# Designing a minibinder against an IstB-like ATP-binding domain

A binder for this site has to satisfy two kinds of chemistry at once. An exposed strand edge needs backbone hydrogen-bonding partners, while the surface beside it needs nonpolar side chains that can fit among charged and polar neighbours. The target is an IstB-like ATP-binding domain-containing protein from Coriobacteriales, and its sequence here may represent a single domain.

Target sequence: MGRAEVVLLISKTGCGKSFLCQALGNAACSKLIPTRYLRLADVFDRLNRSRAFDAASYYSFIDDLKSVQLLILDDFLTTPIATQNAVDLFEILEGCNEKVATLIASQLEPHEWYLWIEGESMADSILGRVASAARRYDLDGPDMRRYFAKDMPEL

Starting minibinder, 66 residues: MEKKIPFKIRINDGGKIKIVSGNLSKSQLEKLLKEAEEEAKNASKSRAKSIFIDRLILEVAIEALN

Here is the predicted structure of the unmutated complex.
């Protein structure tokens, strides 16, 4: 049975999370690896606007997300999402499975994401795919930004 | 004198959680990177994608300690 194999990056303080995501994006770009960095809320805003415009725009954006080698979804499920956006999220994760290396970054642990997904059946489907992630990185330090900013100083 | 990064890494191996925690040195990160490269040789397509991210994270962390 195919599961989405994603990497989780969790930082309860939020310190350093976005800087690490940006450092990873920069490193990927230096290797000429097609990469997309997006905050999850911005993904949904764009999908909602695209859907309101026409179906071709919606599917074009979905295809763009699947066309990269690295997808970074930042600020994952830190706010409530509507049922339609939960469906969108499931489709994105399914479409990226085995095709796109996907990093999910959040200030919340996976069990807290349940609170923000409307529709328990869809929530179970999404969380089942990401909760069994093979690797999870927690950033615990209060000053982690200094390690991952583009021009990081020596300690 | 070796610089370190305060990472905590949770590895989910078939439902069993292994934690590699604490301040990780450059040499410890390089060992983890080599282990990830070896694991990638026989990984499923889905796991190979997650290992690619693991390697990228470890490379960035190693570079941060230079």
């Amino acid at each position: 049975m195919g599961r989405a194999e994603v990497v989780l990056l969790i930082s309860k303080t939020g310190c350093g999370k976005s800087f690490l995501c940006q450092a990873l994006g920069n490193a990927a770009c230096s290797k000429l690896i097609p990469t997309r960095y997006l905050r999850l809320a911005d993904v949904f805003d764009r999908l909602n606007r695209s859907r309101a415009f026409d179906a071709a725009s919606y599917y074009s954006f979905i295809d763009d997300l699947k066309s990269v080698q690295l997808l970074i979804l930042d600020d994952f499920l830190t706010t409530p999402i509507a049922t339609q956006n939960a469906v969108d999220l499931f489709e994105i994760l399914e479409g990226c499975n085995e095709k796109v290396a996907t990093l999910i970054a959040s200030q919340l642990e996976p069990h807290e994401w349940y609170l923000w997904i409307e529709g328990e059946s869809m929530a179970d489907s999404i969380l089942g795919r990401v909760a069994s992630a093979a690797r999870r990185y927690d950033l615990d330090g209060p000053d982690m930004r200094r390690y991952f900013a583009k021009d990081m100083p020596e300690l | 004198m070796e610089k370190k990064i305060p990472f905590k890494i949770r590895i989910n191996d078939g439902g069993k959680i292994k934690i590699v925690s604490g301040n990780l040195s450059k040499s410890q990160l390089e060992k983890l990177l080599k282990e990830a490269e070896e694991e990638a040789k026989n990984a499923s397509k889905s796991r190979a994608k997650s290992i690619f991210i693991d390697r990228l994270i470890l490379e960035v962390a190693i570079e941060a300690l230079n």

The binder's first strand pairs with the target's edge from A134 to D138, and binder I5 and P6 rest against target M144 and Y147. The binder's second helix lies across the adjoining surface, where its I53, L56, I57 and V60 supply nonpolar contacts. From the first helix, binder E39 forms a salt bridge with target R135.

All structures and binding outcomes here are computational estimates, and none has been measured. Each candidate is made from, and compared with, the best design so far, called the parent sequence.

## 1. I53H and I57M

Together, I53H and I57M are predicted to be severely deleterious. In the parent sequence, both isoleucines sit on the second helix: I53 nestles among target V7, L70, A101, T102 and L103, and I57 touches target L24 and Y137. The candidate has no reliable modelled binding position. A polar histidine ring plausibly fits the mostly nonpolar pocket badly, but methionine may share the blame.

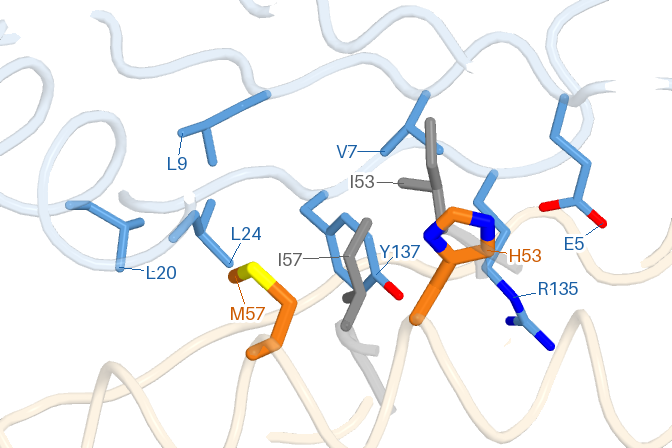
Binder mutations I53H and I57M near target V7, L24 and Y137, with old side chains in gray, new ones in orange and target residues in blue. Dashes in these pictures mark polar contacts in a single prediction; the text counts only contacts that most of the models share.

## 2. I9S and N12L

The strand mutations I9S and N12L are predicted to be neutral as a pair. Serine still touches target Y137. Leucine stays against target A134 but lacks asparagine's hydrogen bonds to the backbone of target S132 and A134. Elsewhere, binder R47 gains a salt bridge to target E5 and binder S50 bonds to target R135, so gains may offset losses. The parent sequence is kept.

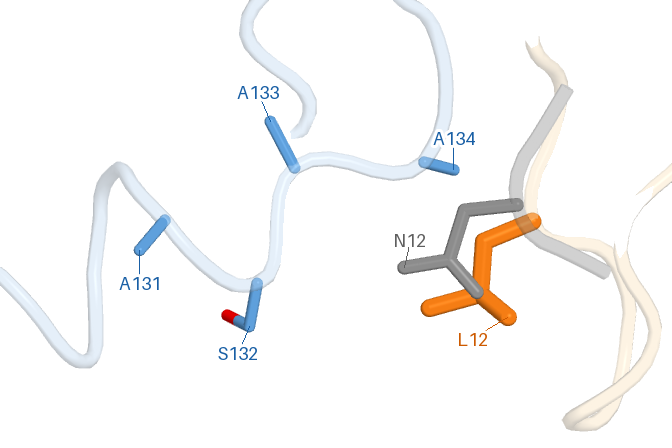
Binder mutation N12L beside target A131, S132, A133 and A134.

## 3. S46A

With S46A, computed binding goes up. Near the start of the second helix, alanine keeps serine's contacts with target E5 and E98 but gives up a hydrogen bond to target N97. Binder R10 also loses its salt bridge to target D138. These contacts do not explain the gain, though they suggest that neither polar interaction is essential. S46A enters the parent sequence.

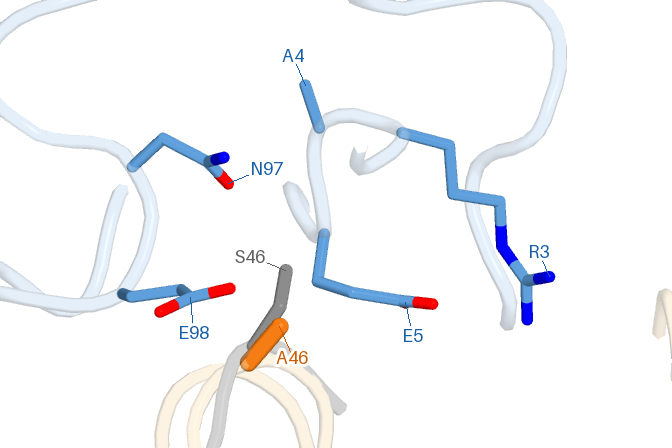
Binder mutation S46A near target E5, N97 and E98.

## 4. A46D

A46D is predicted to be harmful. Where alanine rests against target E5 and E98, aspartate brings a negative charge close to both glutamates, making repulsion the likely cause. Binder R47 and K49 also lose contact with target A134 and K99, respectively. Alanine stays.

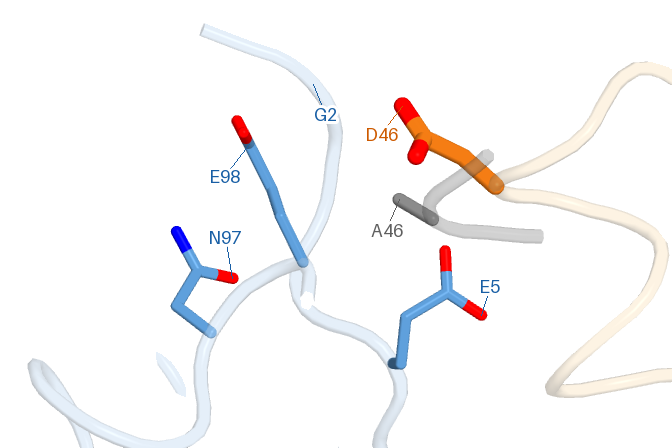
Binder mutation A46D near target E5, N97 and E98.

## 5. N12I and A46S

Computed binding goes down when N12I is combined with A46S. Isoleucine only grazes the target around A134, losing the backbone pairing that asparagine makes there, while serine still touches target E5 and E98. Returning to serine undoes the previous gain at position 46, which could account for the decline, but the loosened strand end may contribute. Neither mutation is kept.

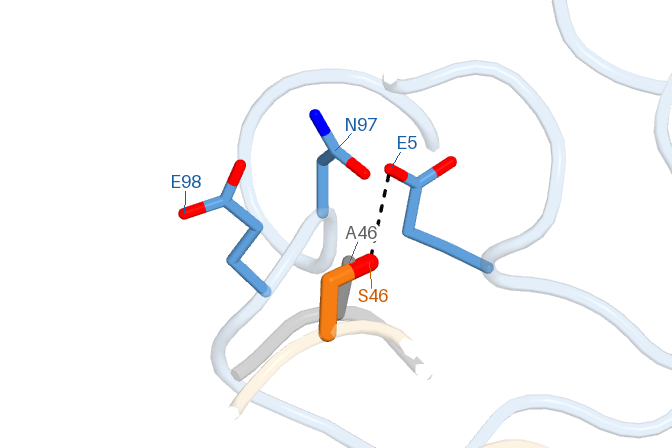
Binder mutation A46S beside target E5, N97 and E98.

## 6. I9Q

I9Q is predicted to be beneficial. Isoleucine at this strand position simply lies against target Y137, whereas glutamine keeps that contact and adds a hydrogen bond. Tyrosine offers both a ring and a hydroxyl, so a long side chain with a polar tip probably suits it well. Binder R47 also gains a salt bridge to target E5, while binder P6 and F7 lose contact with target D140 and L139. I9Q is carried forward.

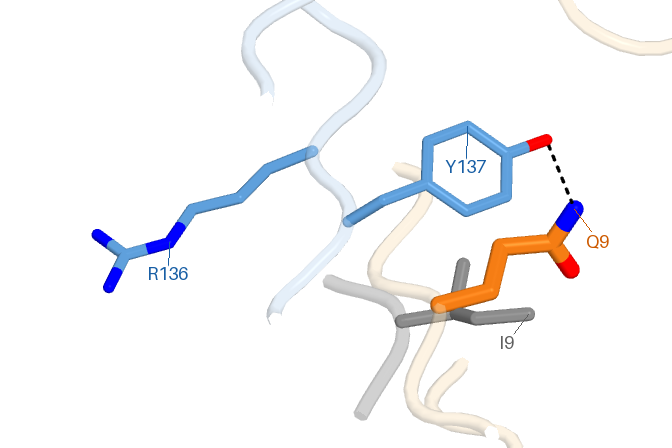
Binder mutation I9Q beside target R136 and Y137.

## 7. R10K

Computed binding holds steady with R10K. Both residues pair with target R136 through the backbone, an interaction that needs no particular side-chain tip. The swap also preserves the positive charge, so little changes chemically. The parent sequence retains arginine.

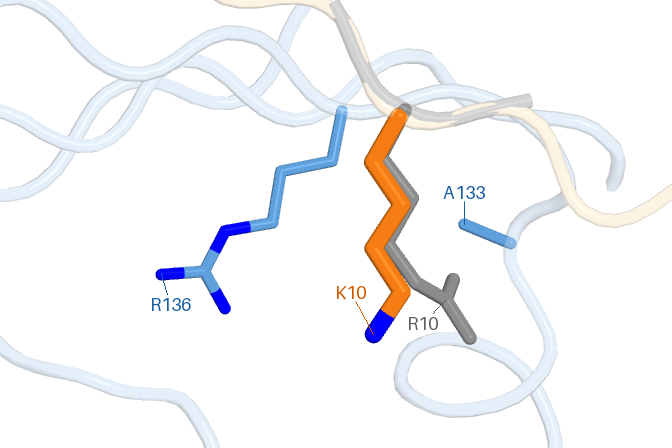
Binder mutation R10K near target A133 and R136.

## 8. I11L and E59R

The combination of I11L and E59R is predicted to be deleterious. On the strand, leucine touches target R135 as isoleucine does. On the second helix, arginine loses glutamate's salt bridge to target K31 and finds no stable partner, and binder L56 also loses contact with K31. Placing a positive charge near lysine is a plausible cost, although the two mutations cannot be separated. Both are dropped.

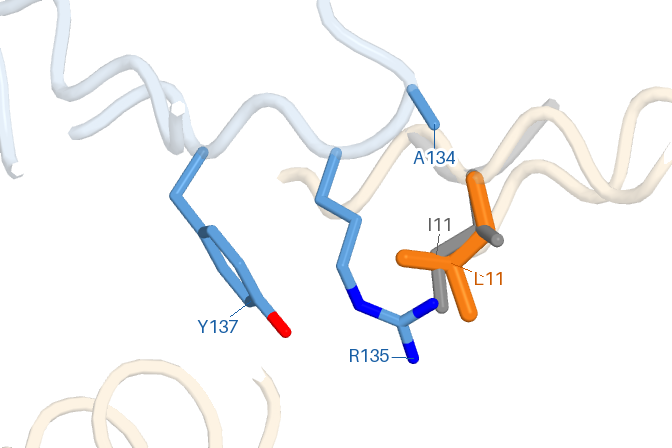
Binder mutation I11L near target A134, R135 and Y137.

## 9. R47Y and I57L

R47Y with I57L sends computed binding sharply down. Tyrosine trades arginine's salt bridge with target E5 for simple contact, and it hydrogen-bonds to target R135. Leucine keeps isoleucine's contacts with target L24 and Y137 and also reaches target L20. The contacts do not account for so large a drop, a reminder that touching more residues need not mean fitting better. The parent sequence stands.

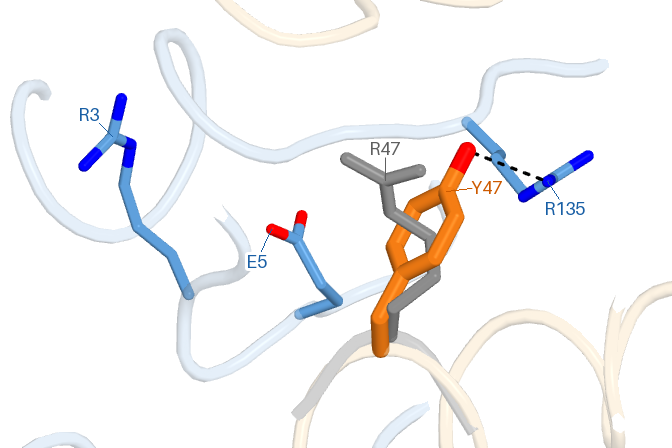
Binder mutation R47Y among target R3, E5 and R135.

## 10. A46N

A46N is predicted to be harmless, with no clear benefit. Asparagine touches target E98 but no longer E5, and binder L56 gains contact with target A28. Asparagine resembles aspartate in size but is uncharged, which supports charge as the problem with A46D. Evidently this position can accept a somewhat larger, polar residue, though alanine is retained.

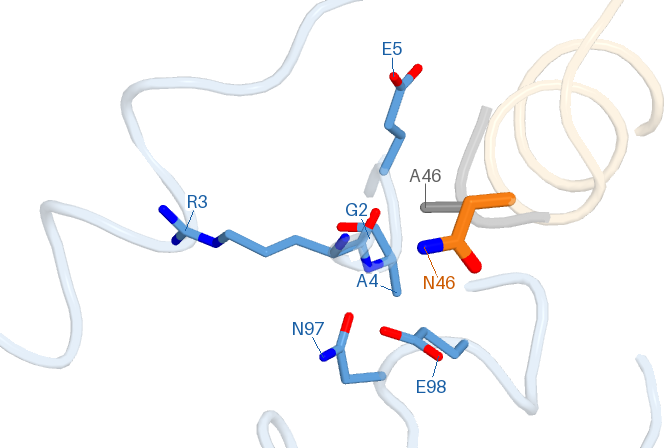
Binder mutation A46N near target E5, N97 and E98.

## 11. K8I and K45R

Making K8I and K45R together lowers computed binding. On the strand, isoleucine preserves lysine's backbone pairing and contact with target D138, but removes a positive charge beside that acid. On the second helix, arginine only brushes target E98, which lysine rests against. Either mutation could weaken the match to the target's acidic residues, and neither is adopted.

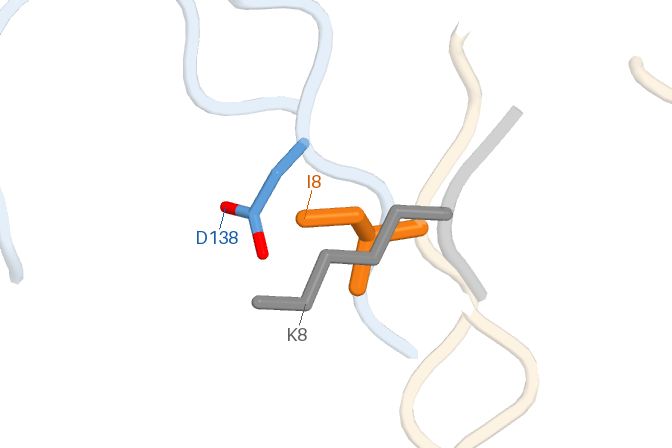
Binder mutation K8I beside target D138.

## 12. I51V

I51V is predicted to be neutral. At this position on the second helix, both isoleucine and valine make only glancing contact with target R135. Trimming one methyl group from such a peripheral residue probably leaves the interface much as it is. The parent sequence is unchanged.

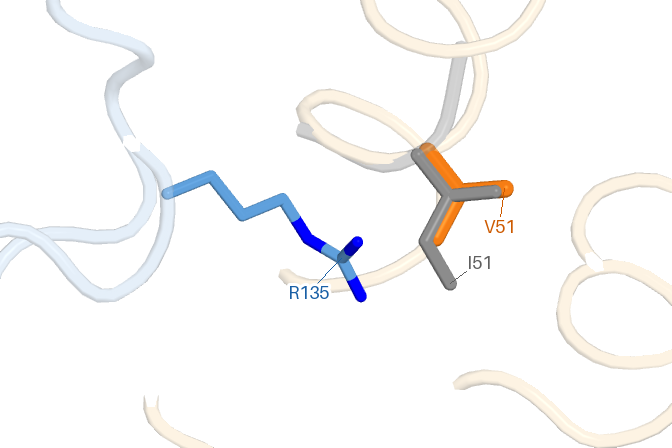
Binder mutation I51V near target R135.

## 13. N12D and D54S

As a pair, N12D and D54S are predicted to be helpful. Aspartate at position 12 keeps the backbone pairing with target A134 and adds close contact with it. On the second helix, serine replaces the salt bridge from D54 to target R135 with a hydrogen bond, and it remains bonded to target Y137.

A small hydroxyl may satisfy these partners at less cost than a carboxylate, which is expensive to strip of water. Neither mutation is tested alone, however, so the credit is shared, and both join the parent sequence.

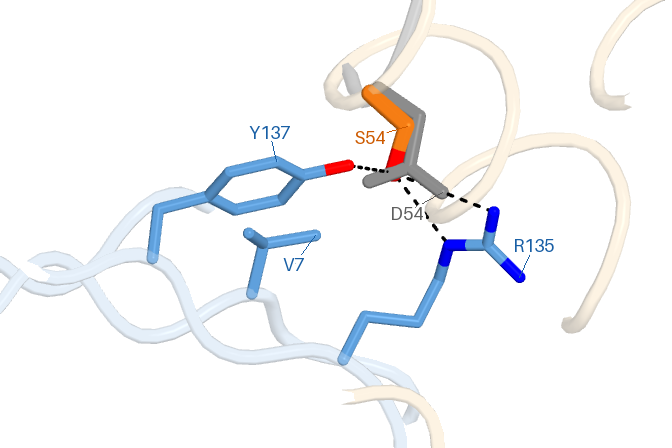
Binder mutation D54S near target V7, R135 and Y137.

## 14. Q9L

Q9L is predicted to be strongly harmful. Leucine still lies against target Y137 but cannot make glutamine's hydrogen bond, and a new contact between binder F52 and target A101 does not make up the difference. Glutamine now outperforms both isoleucine and leucine here, which strengthens the inference that its polar tip matters. It stays.

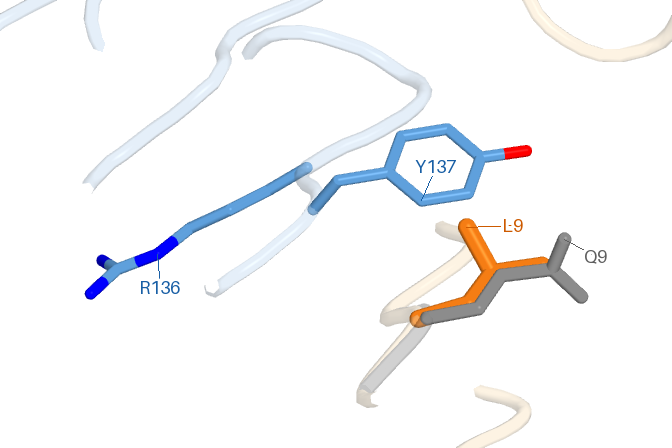
Binder mutation Q9L beside target R136 and Y137.

## 15. R47L

R47L leaves computed binding about where it is. The salt bridge to target E5 disappears, and leucine scarcely reaches target E5 or R135. That bridge therefore seems dispensable, and its loss alone is unlikely to explain candidate 9, where the bulky tyrosine or I57L may be responsible. Arginine remains in the parent sequence.

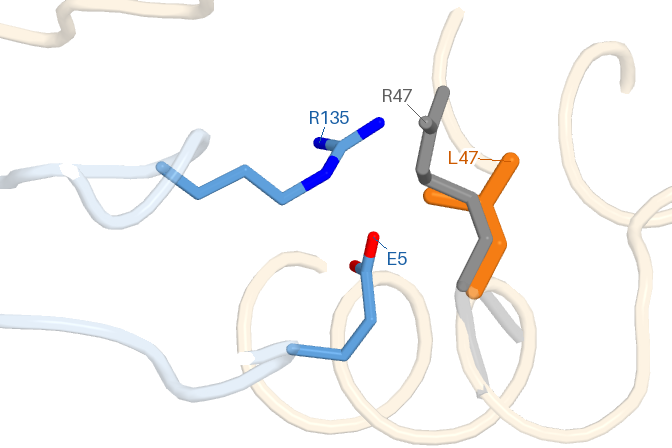
Binder mutation R47L near target E5 and R135.

## 16. K49R and L56A

Computed binding falls with K49R and L56A, both on the second helix. Lysine lies along target E98, K99, V100 and A101, whereas arginine makes no lasting contact. Alanine keeps only target L24 of leucine's partners, losing A27 and K31. The binder also shifts, and its K4 and I5 lose their hold on target Y147. Reduced contact at either mutated position could explain the movement, and the pair is set aside.

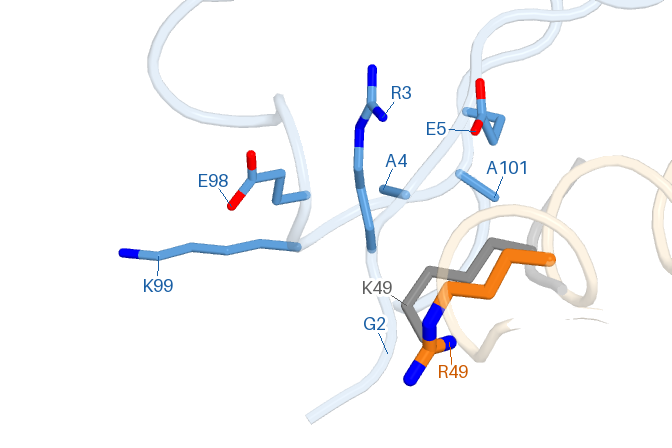
Binder mutation K49R near target E5, E98, K99 and A101.

## 17. E59Q

E59Q is predicted to make little difference. Glutamine gives up the salt bridge to target K31 and hardly touches that residue. Losing this bridge is thus tolerated, which suggests that the decline in candidate 8 comes from the reversed charge, from I11L or from both. Glutamate is kept.

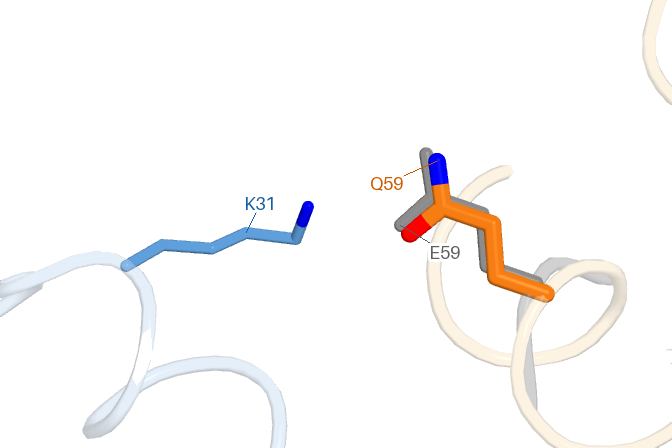
Binder mutation E59Q beside target K31.

## 18. E39V

With E39V, computed binding drops steeply. Glutamate reaches from the first helix to form a salt bridge with target R135, which valine cannot do, and the candidate has no dependable modelled placement. The bridge may be especially valuable now that position 54 is uncharged, although valine could also destabilize the helix. The parent sequence keeps E39.

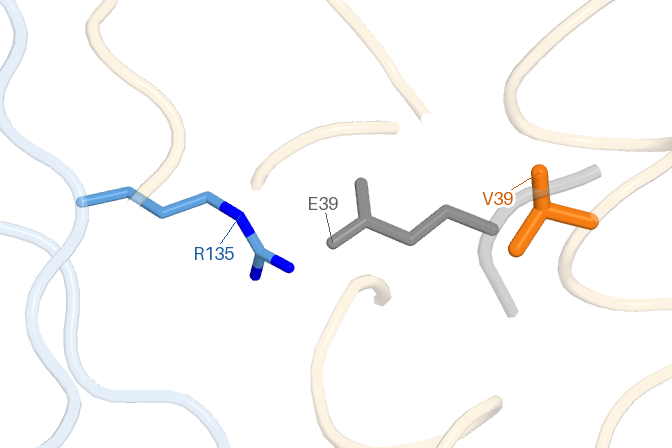
Binder mutation E39V near target R135.

## The resulting design and what the target favors

The best design overall is candidate 13, which carries I9Q, N12D, S46A and D54S. Its predicted binding is far better than that of the starting design, and its interface is modelled with confidence.

Final sequence: MEKKIPFKQRIDDGGKIKIVSGNLSKSQLEKLLKEAEEEAKNASKARAKSIFISRLILEVAIEALN

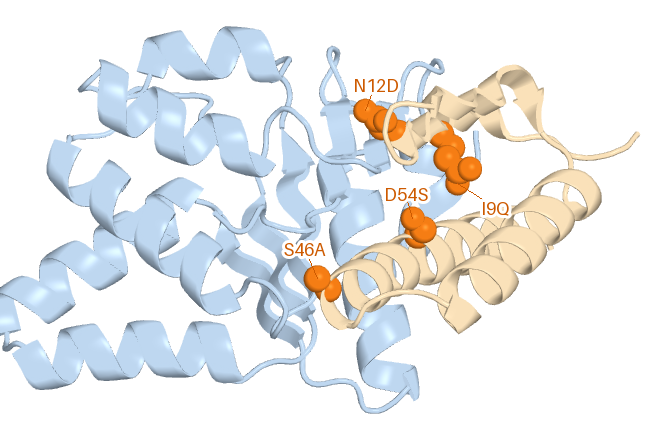
The whole final complex, with the target in pale blue, the binder in pale orange and side chains that differ from the start as orange spheres.

The predictions favor a strand that pairs through binder positions 8, 10 and 12 with target D138, R136 and A134, with binder I5 and P6 covering target M144 and Y147. The clearest side-chain preferences lie around target R135 and Y137: glutamine at binder position 9 to bond with the tyrosine, and glutamate at 39 to pair with the arginine. Serine at 54 bonds to both and is favored in combination with aspartate at 12.

Along the second helix, nonpolar I53, L56, I57 and V60 cover the surface running from target V7 and L103 to L24 and F148, with binder K49 lying along the target's E98 to A101 segment. Positions 49, 53, 56 and 57 are best left as they are, although the evidence comes only from paired mutations. Position 46 favors alanine or asparagine. Conservative swaps at 10 and 51 are tolerated, as is losing the salt bridge at either 47 or 59.

The predictions argue against a negative charge at binder position 46, a purely nonpolar replacement for Q9 and valine in place of E39. More tentatively, they also disfavor histidine in the pocket around position 53 and a positive charge at 59, facing target K31.